# Shaping a nanobody against a Priestia zinc ribbon protein

The starting design is a 125-residue nanobody that sits with all three CDR loops against strands and loops of its target, a TFIIB-type zinc ribbon-containing protein from Priestia. The structures here are computed, so every effect on binding is a prediction rather than a measurement.

Target sequence: MTNQQVIQQQFLDKFLDFILVKCPNCELCARVVKLDKKLSGSTHSCTCPHCGYLDVTNADSQGPLELSEAVDPFFQLPLYLETICPERRLWAYNLDHLQYIESYIEVKTCGACFDELSVEHSLPDWVIHKQKEALNEIQRLKDTVFCTFK

Starting nanobody: QVQLQESGGGLVQPGGSLRLSCAASGFLPNILIMGWFRQAPGKEREFVAASRRYSGRTNYADSVKGRFTISTDNAKNTVYLQMNSLNSGDTAVYYCAARNRGGYDVDEEERYDYWGQGTQVTVSS

Computed backbone of the complex, before any changes:
């Protein structure tokens, strides 16, 4: 495994225990959650609190997760936090991931900020080049999740 | 509810090709995985291939890898199975199947909620 592959996996691991997805039944916000396999018999569940959709899976496969743009790696459902910005897909696994992207943009456009966030260089360059549009869409996505909970 | 309709089966000589189609109608935004299974006379139904709607990933049974290709036309809500280099072991009724559950268990027929009627493929020597 290359140093770049190890850094990518470590970065993503912190966002994968809890993922917001579009429910396949009702398209509202559903939740992919890591489970204790010894207690539940599965490694992950997907539940929708709005319609009662439930799915479970075992993601015990070998090697790195196969990561696809704007889908969760366990059920391959579309991510709830996803939009076009303006011609590229902006997506995040959860609100913490979305906050990370926002902070990354702010650090990279600061110019004078020093940061030990070298692993965050995994984000595409377009996010910096379209920073105003990306920040606007990030705020809109945050508001969408807030309104769904209220 | 989802309805599946297969077409394209028939009689073919060894080494020949066929293309199966399966058109899905109904509540299509709920379908995550479409696939093909087959059942030869006197045998249990077995997995052939599956395609994932959103990621585009495909899976194949070892017995058909390199010979069969699954593809989709999302605008027509149709899945295809291109079958090349056919042999007598490919003689079977081919079933289209679909499910609204994700995950890694695409070869488990119990996980599929919707099934077509089947189309006969016969490879005659």
């Amino acid at each position: 495994m290359t140093n770049q592959q190890v850094i990518q996996q470590q970065f993503l691991d912190k966002f994968l225990d809890f993922i917001l997805v579009k429910c396949p039944n009702c398209e509202l916000c559903a939740r992919v959650v890591k489970l204790d396999k010894k207690l539940s018999g599965s490694t992950h569940s997907c539940t929708c609190p709005h319609c009662g959709y439930l799915d479970v899976t075992n993601a015990d496969s070998q090697g790195p997760l196969e990561l696809s743009e704007a889908v969760d790696p366990f059920f391959q459902l579309p991510l709830y936090l996803e939009t076009i910005c303006p011609e590229r897909r902006l997506w995040a696994y959860n609100l913490d991931h979305l906050q990370y992207i926002e902070s990354y943009i702010e650090v990279k456009t600061c110019g004078a900020c020093f940061d030990e966030l070298s692993v965050e260089h995994s984000l595409p360059d377009w996010v910096i080049h379209k920073q105003k549009e990306a920040l606007n869409e990030i705020q809109r996505l945050k508001d969408t999740v807030f309104c769904t909970f209220k | 509810q989802v309805q599946l309709q297969e077409s394209g089966g028939g009689l073919v000589q060894p080494g020949g090709s066929l293309r199966l189609s399966c058109a899905a109608s109904g509540f299509l935004p709920n379908i995550l995985i479409m696939g093909w299974f087959r059942q030869a006379p006197g045998k249990e139904r077995e997995f052939v291939a599956a395609s994932r709607r959103y990621s585009g990933r495909t899976n194949y049974a070892d017995s058909v890898k390199g010979r069969f290709t699954i593809s989709t036309d999302n605008a027509k809500n149709t899945v295809y199975l291109q079958m090349n280099s056919l042999n007598s072991g490919d003689t079977a009724v081919y079933y289209c199947a679909a499910r609204n559950r994700g995950g890694y268990d695409v070869d488990e027929e119990e996980r599929y909620d919707y099934w077509g009627q089947g189309t006969q493929v016969t490879v005659s020597s």

Numbering is sequential along each chain and follows no antibody scheme. In CDR1, L32 rests against target P24 and L77. In CDR2, R52, Y54 and R57 meet the target loop residues E66, S68, Q76 and P78. CDR3 lies along a target strand, where binder N100 and G102 make backbone hydrogen bonds to target Y53 and D55, and binder R111 forms a salt bridge with that same aspartate.

Each variant is compared with the parent sequence, meaning the best design so far.

## 1. R101K/G103R

Binder R101 lies against target D55, while binder G103 only grazes target T57, F74 and F75. What happens when R101K/G103R adds positive charge near that aspartate?

The variant comes out far behind in the prediction, with no reliable placement on the target. Lysine keeps the charge at 101, so the jump from glycine to arginine is the more drastic change, but the pair cannot tell us which is responsible.

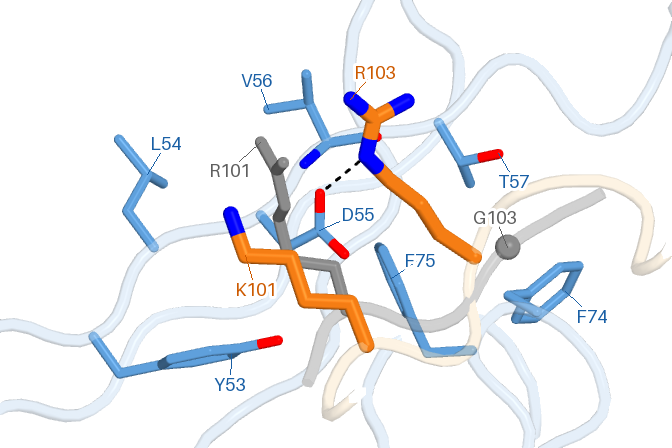
R101K/G103R near target D55, T57, F74 and F75, with old side chains gray, new ones orange and target residues blue. The close-ups each come from a single predicted structure, whose polar contacts are dashed; a bond that most other predictions lack is treated as absent in the text.

## 2. Y54W/Y104N

Binder Y54 leans on target P78, and binder Y104 contacts target A59 and hydrogen-bonds to the backbone of target P73. How does the interface take Y54W/Y104N, which enlarges one ring and removes the other?

By the model, this variant is much less likely to bind, and its position is uncertain. Tryptophan may crowd its site, asparagine may leave a gap, or both.

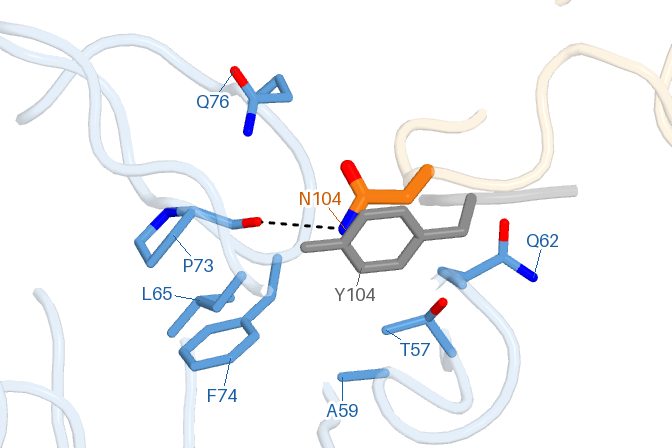
Y104N beside target A59, Q62, P73 and F74.

## 3. N30D/G103R

Binder N30 brushes target P24 and N25, as binder G103 does target T57, F74 and F75. What comes of N30D/G103R, with an acid in CDR1 and a base in CDR3?

The pair is predicted to be severely damaging, and no dependable complex emerges. G103R now appears in two poor variants, which raises suspicion, though neither tests it alone.

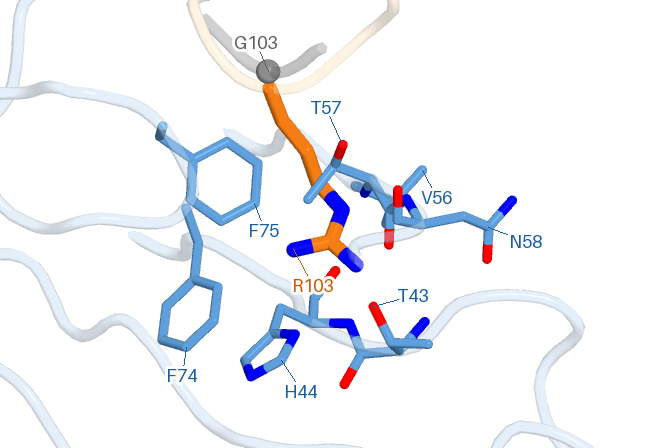
G103R, overlaid on the parent's pose, near target T57, F74 and F75.

## 4. P29L/G103Y

Binder P29 has only a glancing contact with target P24 and E27, and binder G103 sits beside target F74 and F75. Does P29L/G103Y, which offers those phenylalanines an aromatic neighbor, suit this surface?

It falls well behind the parent sequence in the prediction and finds no clear seat. There may be no room for a ring at 103, although losing the proline could also unsettle CDR1.

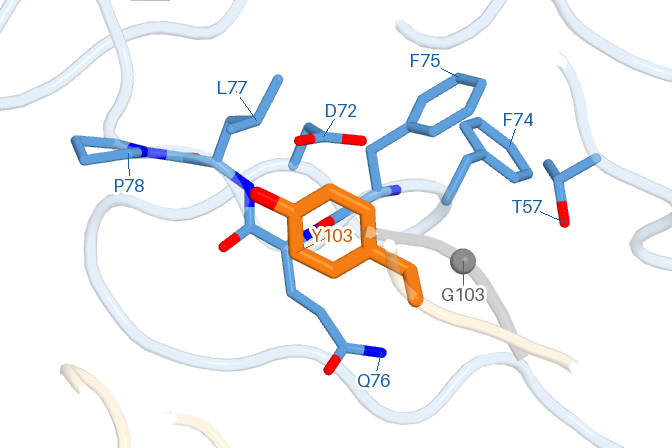
G103Y, superimposed on the parent's pose, among target T57, F74, F75 and Q76.

## 5. R52P

Binder R52 lies against target Q76 and hydrogen-bonds to it. What does the compact, rigid side chain of R52P do here?

The model finds binding far less likely and cannot place the nanobody with confidence. Proline lacks arginine's reach, restricts the backbone and removes an amide hydrogen, so the cost may involve the shape of CDR2 as well as the contact.

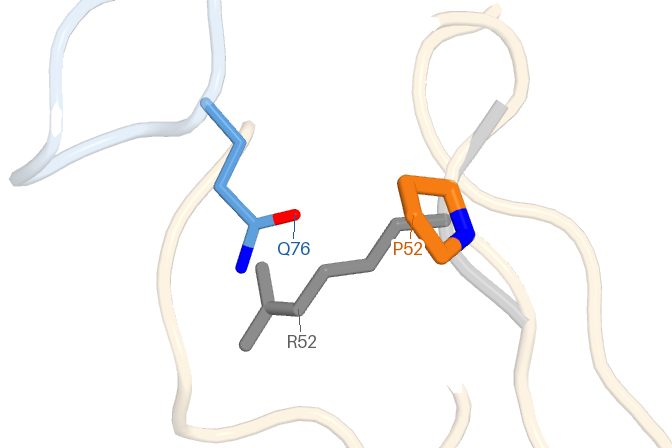
R52P next to target Q76.

## 6. N30Q

Binder N30 just reaches target P24 and N25. Does it matter if N30Q extends the same amide by one carbon?

The substitution is predicted to be tolerated, finishing about level, and the parent sequence stays. Glutamine makes fuller contact with both target residues. Perhaps the cost of ordering a more flexible side chain cancels that gain.

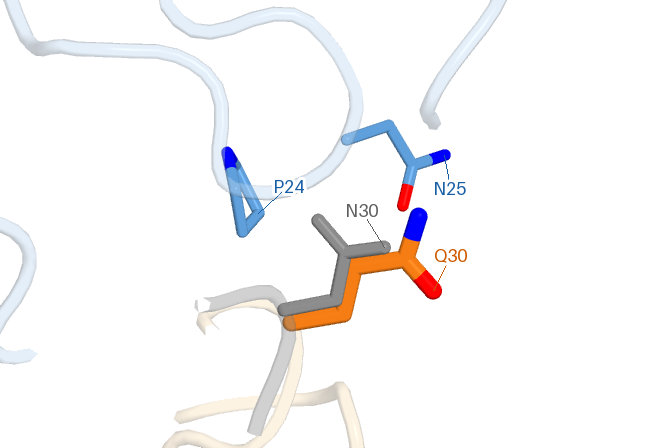
N30Q beside target P24 and N25.

## 7. R52K/S55Q

Binder R52 hydrogen-bonds to target Q76, and binder S55 skims target S68, V71 and Q76. How does R52K/S55Q fare, keeping one position positive and the other polar?

It comes out behind in the prediction, without a trustworthy pose. Lysine may not reproduce arginine's flat contact surface, or glutamine may be too long for its site; the two effects cannot be separated.

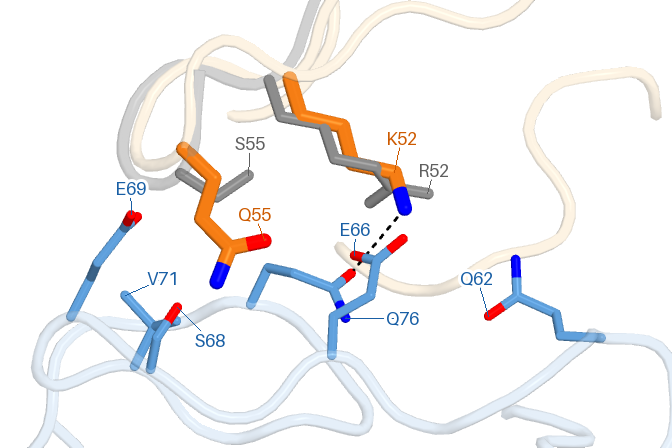
R52K/S55Q near target E66, S68, V71 and Q76.

## 8. L32F/R52Q

Binder L32 nestles against target P24 and L77, and binder R52 against target Q76. What follows when L32F/R52Q enlarges the hydrophobic residue and neutralizes the charged one?

Predicted binding becomes much less likely, and the arrangement is unresolved. Glutamine can still hydrogen-bond but has less reach, while phenylalanine needs more space. Either could account for the result.

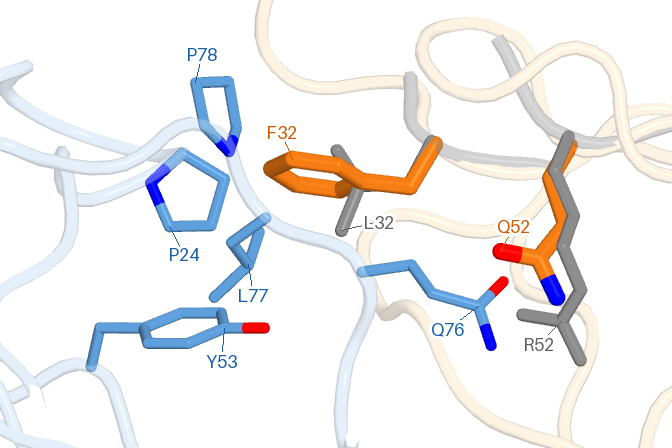
L32F/R52Q, laid over the parent's pose, with target P24, Q76 and L77.

## 9. G102A

Binder G102 hydrogen-bonds through its backbone to target D55. How much difference does the single methyl group of G102A make?

A great deal: it is predicted to be highly damaging, leaving no convincing complex. Alanine has the same backbone groups, so the likely problem is either a lack of space or a loop conformation that only glycine adopts easily.

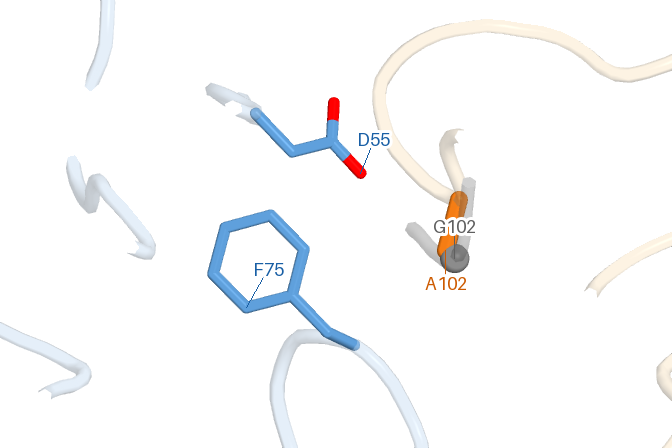
G102A beside target D55 and F75.

## 10. G102R

Target D55, the backbone partner of binder G102, is negatively charged. What if G102R puts a positive side chain next to it?

This variant also lands far behind in the prediction, with no settled orientation. Since both a small neutral side chain and a long charged one fare badly, the constraint at 102 is probably geometric.

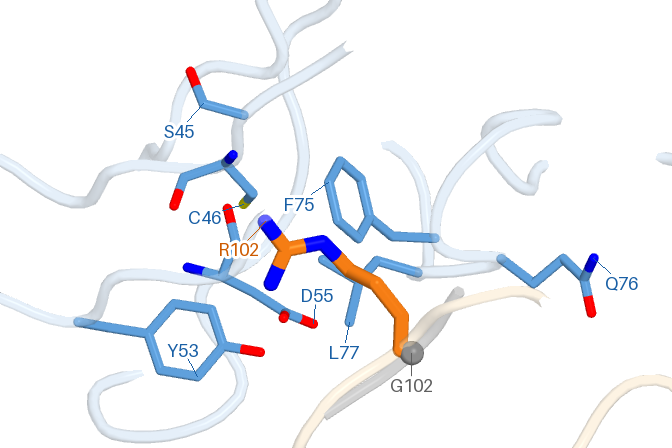
G102R, overlaid on the parent's pose, near target Y53, D55 and F75.

## 11. L32F

Binder L32 touches the nonpolar target pair P24 and L77. What does L32F do by itself, with binder R52 intact?

Even alone, it makes the nanobody far less likely to bind, by the model, and no firm pose results. Phenylalanine is suitably hydrophobic, so its size or shape is the probable obstacle. This substitution could explain variant 8, which leaves the effect of R52Q unknown.

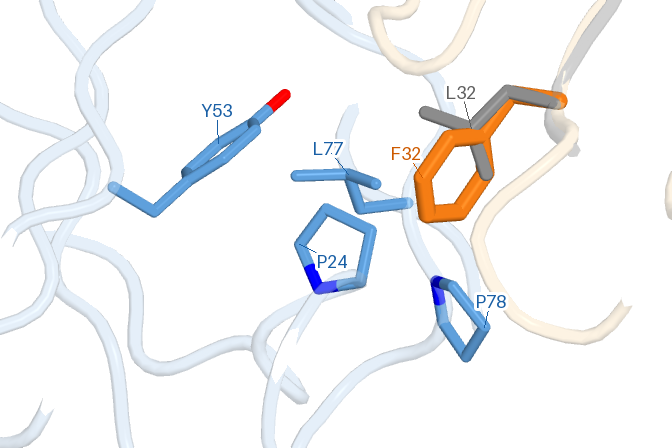
L32F, superimposed on the parent's pose, among target P24, Y53, L77 and P78.

## 12. G103K

Binder G103 makes only light contact with target T57, F74 and F75. How is the flexible side chain of G103K received when nothing else changes?

It is predicted to be very damaging, and the model loses track of where the nanobody sits. Together with the arginine and tyrosine variants, this suggests that large residues do not fit at 103. A glycine with little contact may still be what lets a loop approach closely.

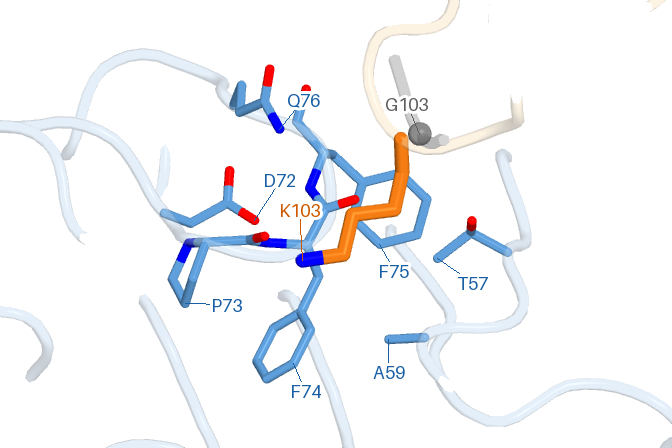
G103K, laid over the parent's pose, near target T57, F74 and F75.

## 13. S55F

Binder S55 sits at the fringe of target S68, V71 and Q76. What happens when S55F presents a large nonpolar ring to that valine?

The variant trails far behind in the prediction and has no credible docking position. The ring probably needs more room than this target loop allows.

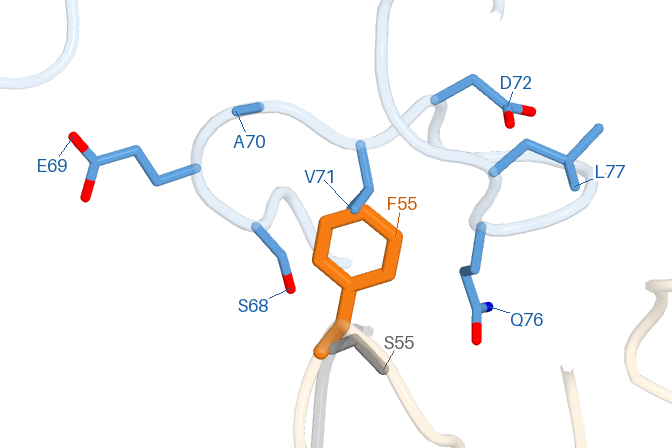
S55F, overlaid on the parent's pose, beside target S68, V71 and Q76.

## 14. S55T

The same binder serine scarcely meets target S68, V71 and Q76. What about S55T, which keeps the hydroxyl and adds a methyl?

This substitution is predicted to be advantageous and joins the parent sequence. Binder T55 now presses against target Q76, and the backbone of binder G103 gains a hydrogen bond to that glutamine. Threonine seems to fill a small space that phenylalanine, and possibly glutamine, overfills.

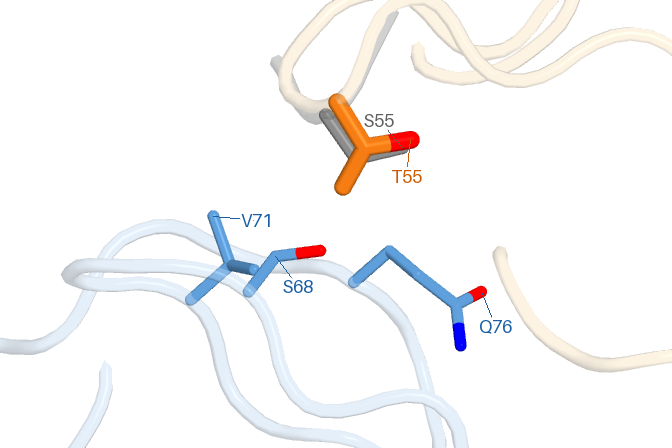
S55T with target S68, V71 and Q76.

## 15. Y54T

Binder Y54 rests on target P78. How does a second threonine, from Y54T, compare with that ring?

It comes out behind the new parent sequence in the prediction. Binder T54 still touches target P78 and adds a hydrogen bond to the backbone of target Q76. That glutamine also gains a bond from binder Y104 and loses the one from binder G103. Aromatic rings pair well with proline, and the new polar contacts may not repay the lost surface.

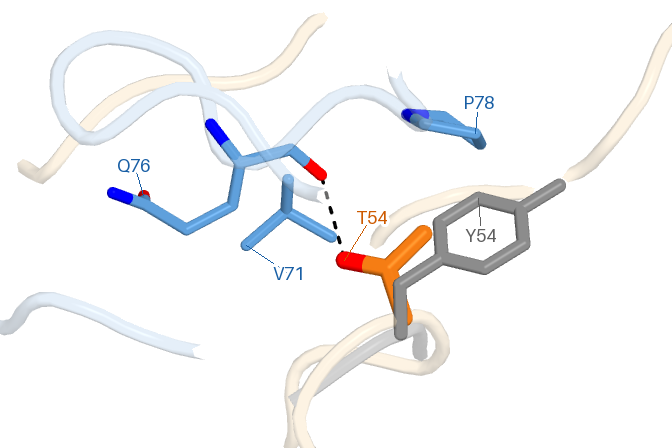
Y54T near target V71, Q76 and P78.

## 16. P29F

In the current parent sequence, binder P29 lightly brushes target P24 and N25. What does the broader side chain of P29F bring?

By the model, the variant is less likely to bind, so proline stays. Binder F29 merely grazes target P24, although binder R57 gains a hydrogen bond to target S68 and binder Y104 a contact with target E66. These contacts do not explain the decline; proline's rigidity may help shape CDR1.

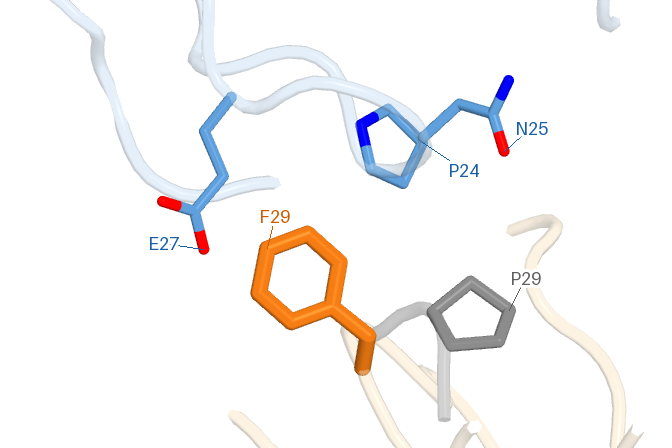
P29F beside target P24, N25 and E27.

## 17. Y104F

Binder Y104 now lies against target A59, Q62 and F74 and hydrogen-bonds to the backbone of target P73. What is the effect of removing its hydroxyl with Y104F?

The variant comes out ahead in the prediction and becomes the parent sequence, carrying S55T/Y104F. Binder F104 keeps the ring's contacts, adds target T57 and N58, and makes a backbone hydrogen bond to T57. Binder T55 gains contact with target V71 and a hydrogen bond to target Q76, while binder R52 and G103 lose their bonds to Q76. Binder R57 also bonds to the backbone of target E66. Without a hydroxyl to satisfy, the ring is probably free to settle more snugly.

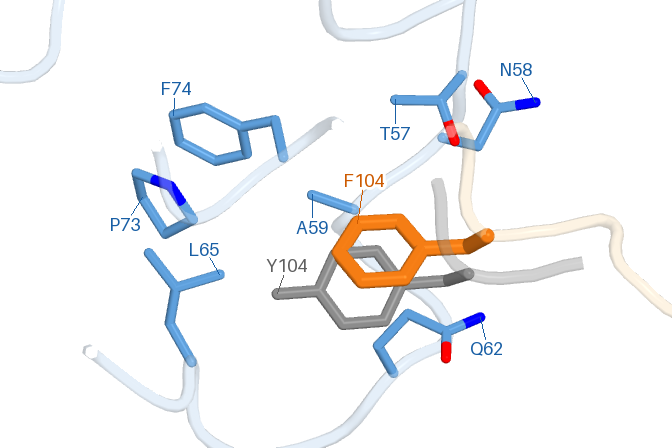
Y104F among target T57, N58, A59, Q62, P73 and F74.

## 18. N30T/L32V

Binder N30 now contacts target P24, and binder L32 meets target P24 and L77. How does CDR1 respond to N30T/L32V, two short, beta-branched residues?

The model makes this variant more likely to bind, and both substitutions are kept. Binder T30 stays against target P24 and adds a backbone-to-backbone hydrogen bond with it. Binder V32 retains both of leucine's partners, while binder F104 loses contact with target N58. Compact side chains may let CDR1 draw closer, consistent with the poor result for L32F, but neither substitution can take the credit alone.

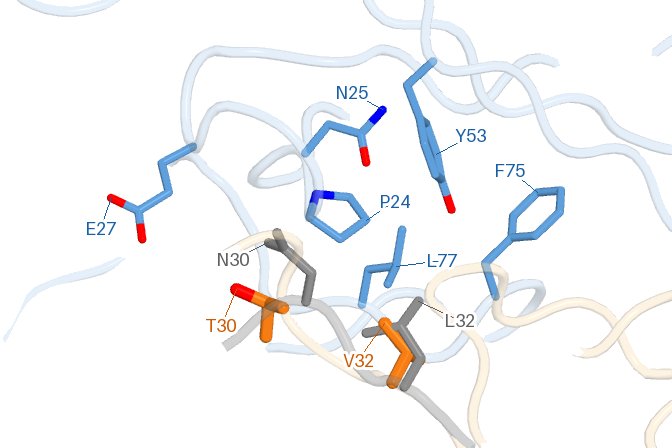
N30T/L32V near target P24, N25 and L77.

## The resulting design

The best design carries N30T/L32V/S55T/Y104F. It comes out far ahead of the start in the prediction, with a confidently modeled interface.

Final nanobody: QVQLQESGGGLVQPGGSLRLSCAASGFLPTIVIMGWFRQAPGKEREFVAASRRYTGRTNYADSVKGRFTISTDNAKNTVYLQMNSLNSGDTAVYYCAARNRGGFDVDEEERYDYWGQGTQVTVSS

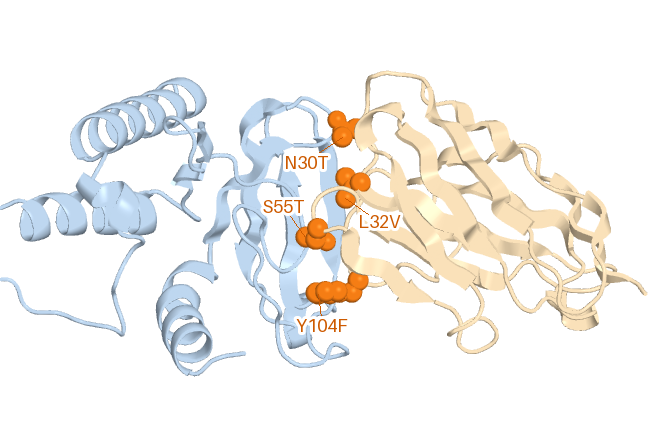
The whole final complex, with the target pale blue, the binder pale orange and the side chains from N30T/L32V/S55T/Y104F as orange spheres.

## What does this target want from a binder?

The predictions favor a CDR3 whose backbone lies close along the target strand. Binder N100 bonds this way to target Y53, binder G102 and G103 to target D55, and binder F104 to target T57. Binder R101 and R111 flank the aspartate, the latter forming a salt bridge. Glycine is favored at 102 and 103, and phenylalanine over tyrosine at 104, facing target T57, A59, Q62 and F74.

In CDR2, the predictions favor an aromatic ring at 54 against target P78 and a small, branched, polar threonine at 55 against target V71 and Q76. Binder R52 remains against Q76, and binder R57, never varied, keeps its salt bridge with target E66. In CDR1, they favor proline at 29 and the compact pairing of T30 with V32 around target P24 and L77.

The changes to avoid, by the model, are a side chain at binder position 102, bulk at 103, phenylalanine at 29, 32 or 55, proline at 52, and threonine in place of the ring at 54. The predicted gains all come from small adjustments of shape, while every variant that adds a charged residue in place of a neutral one falls far behind.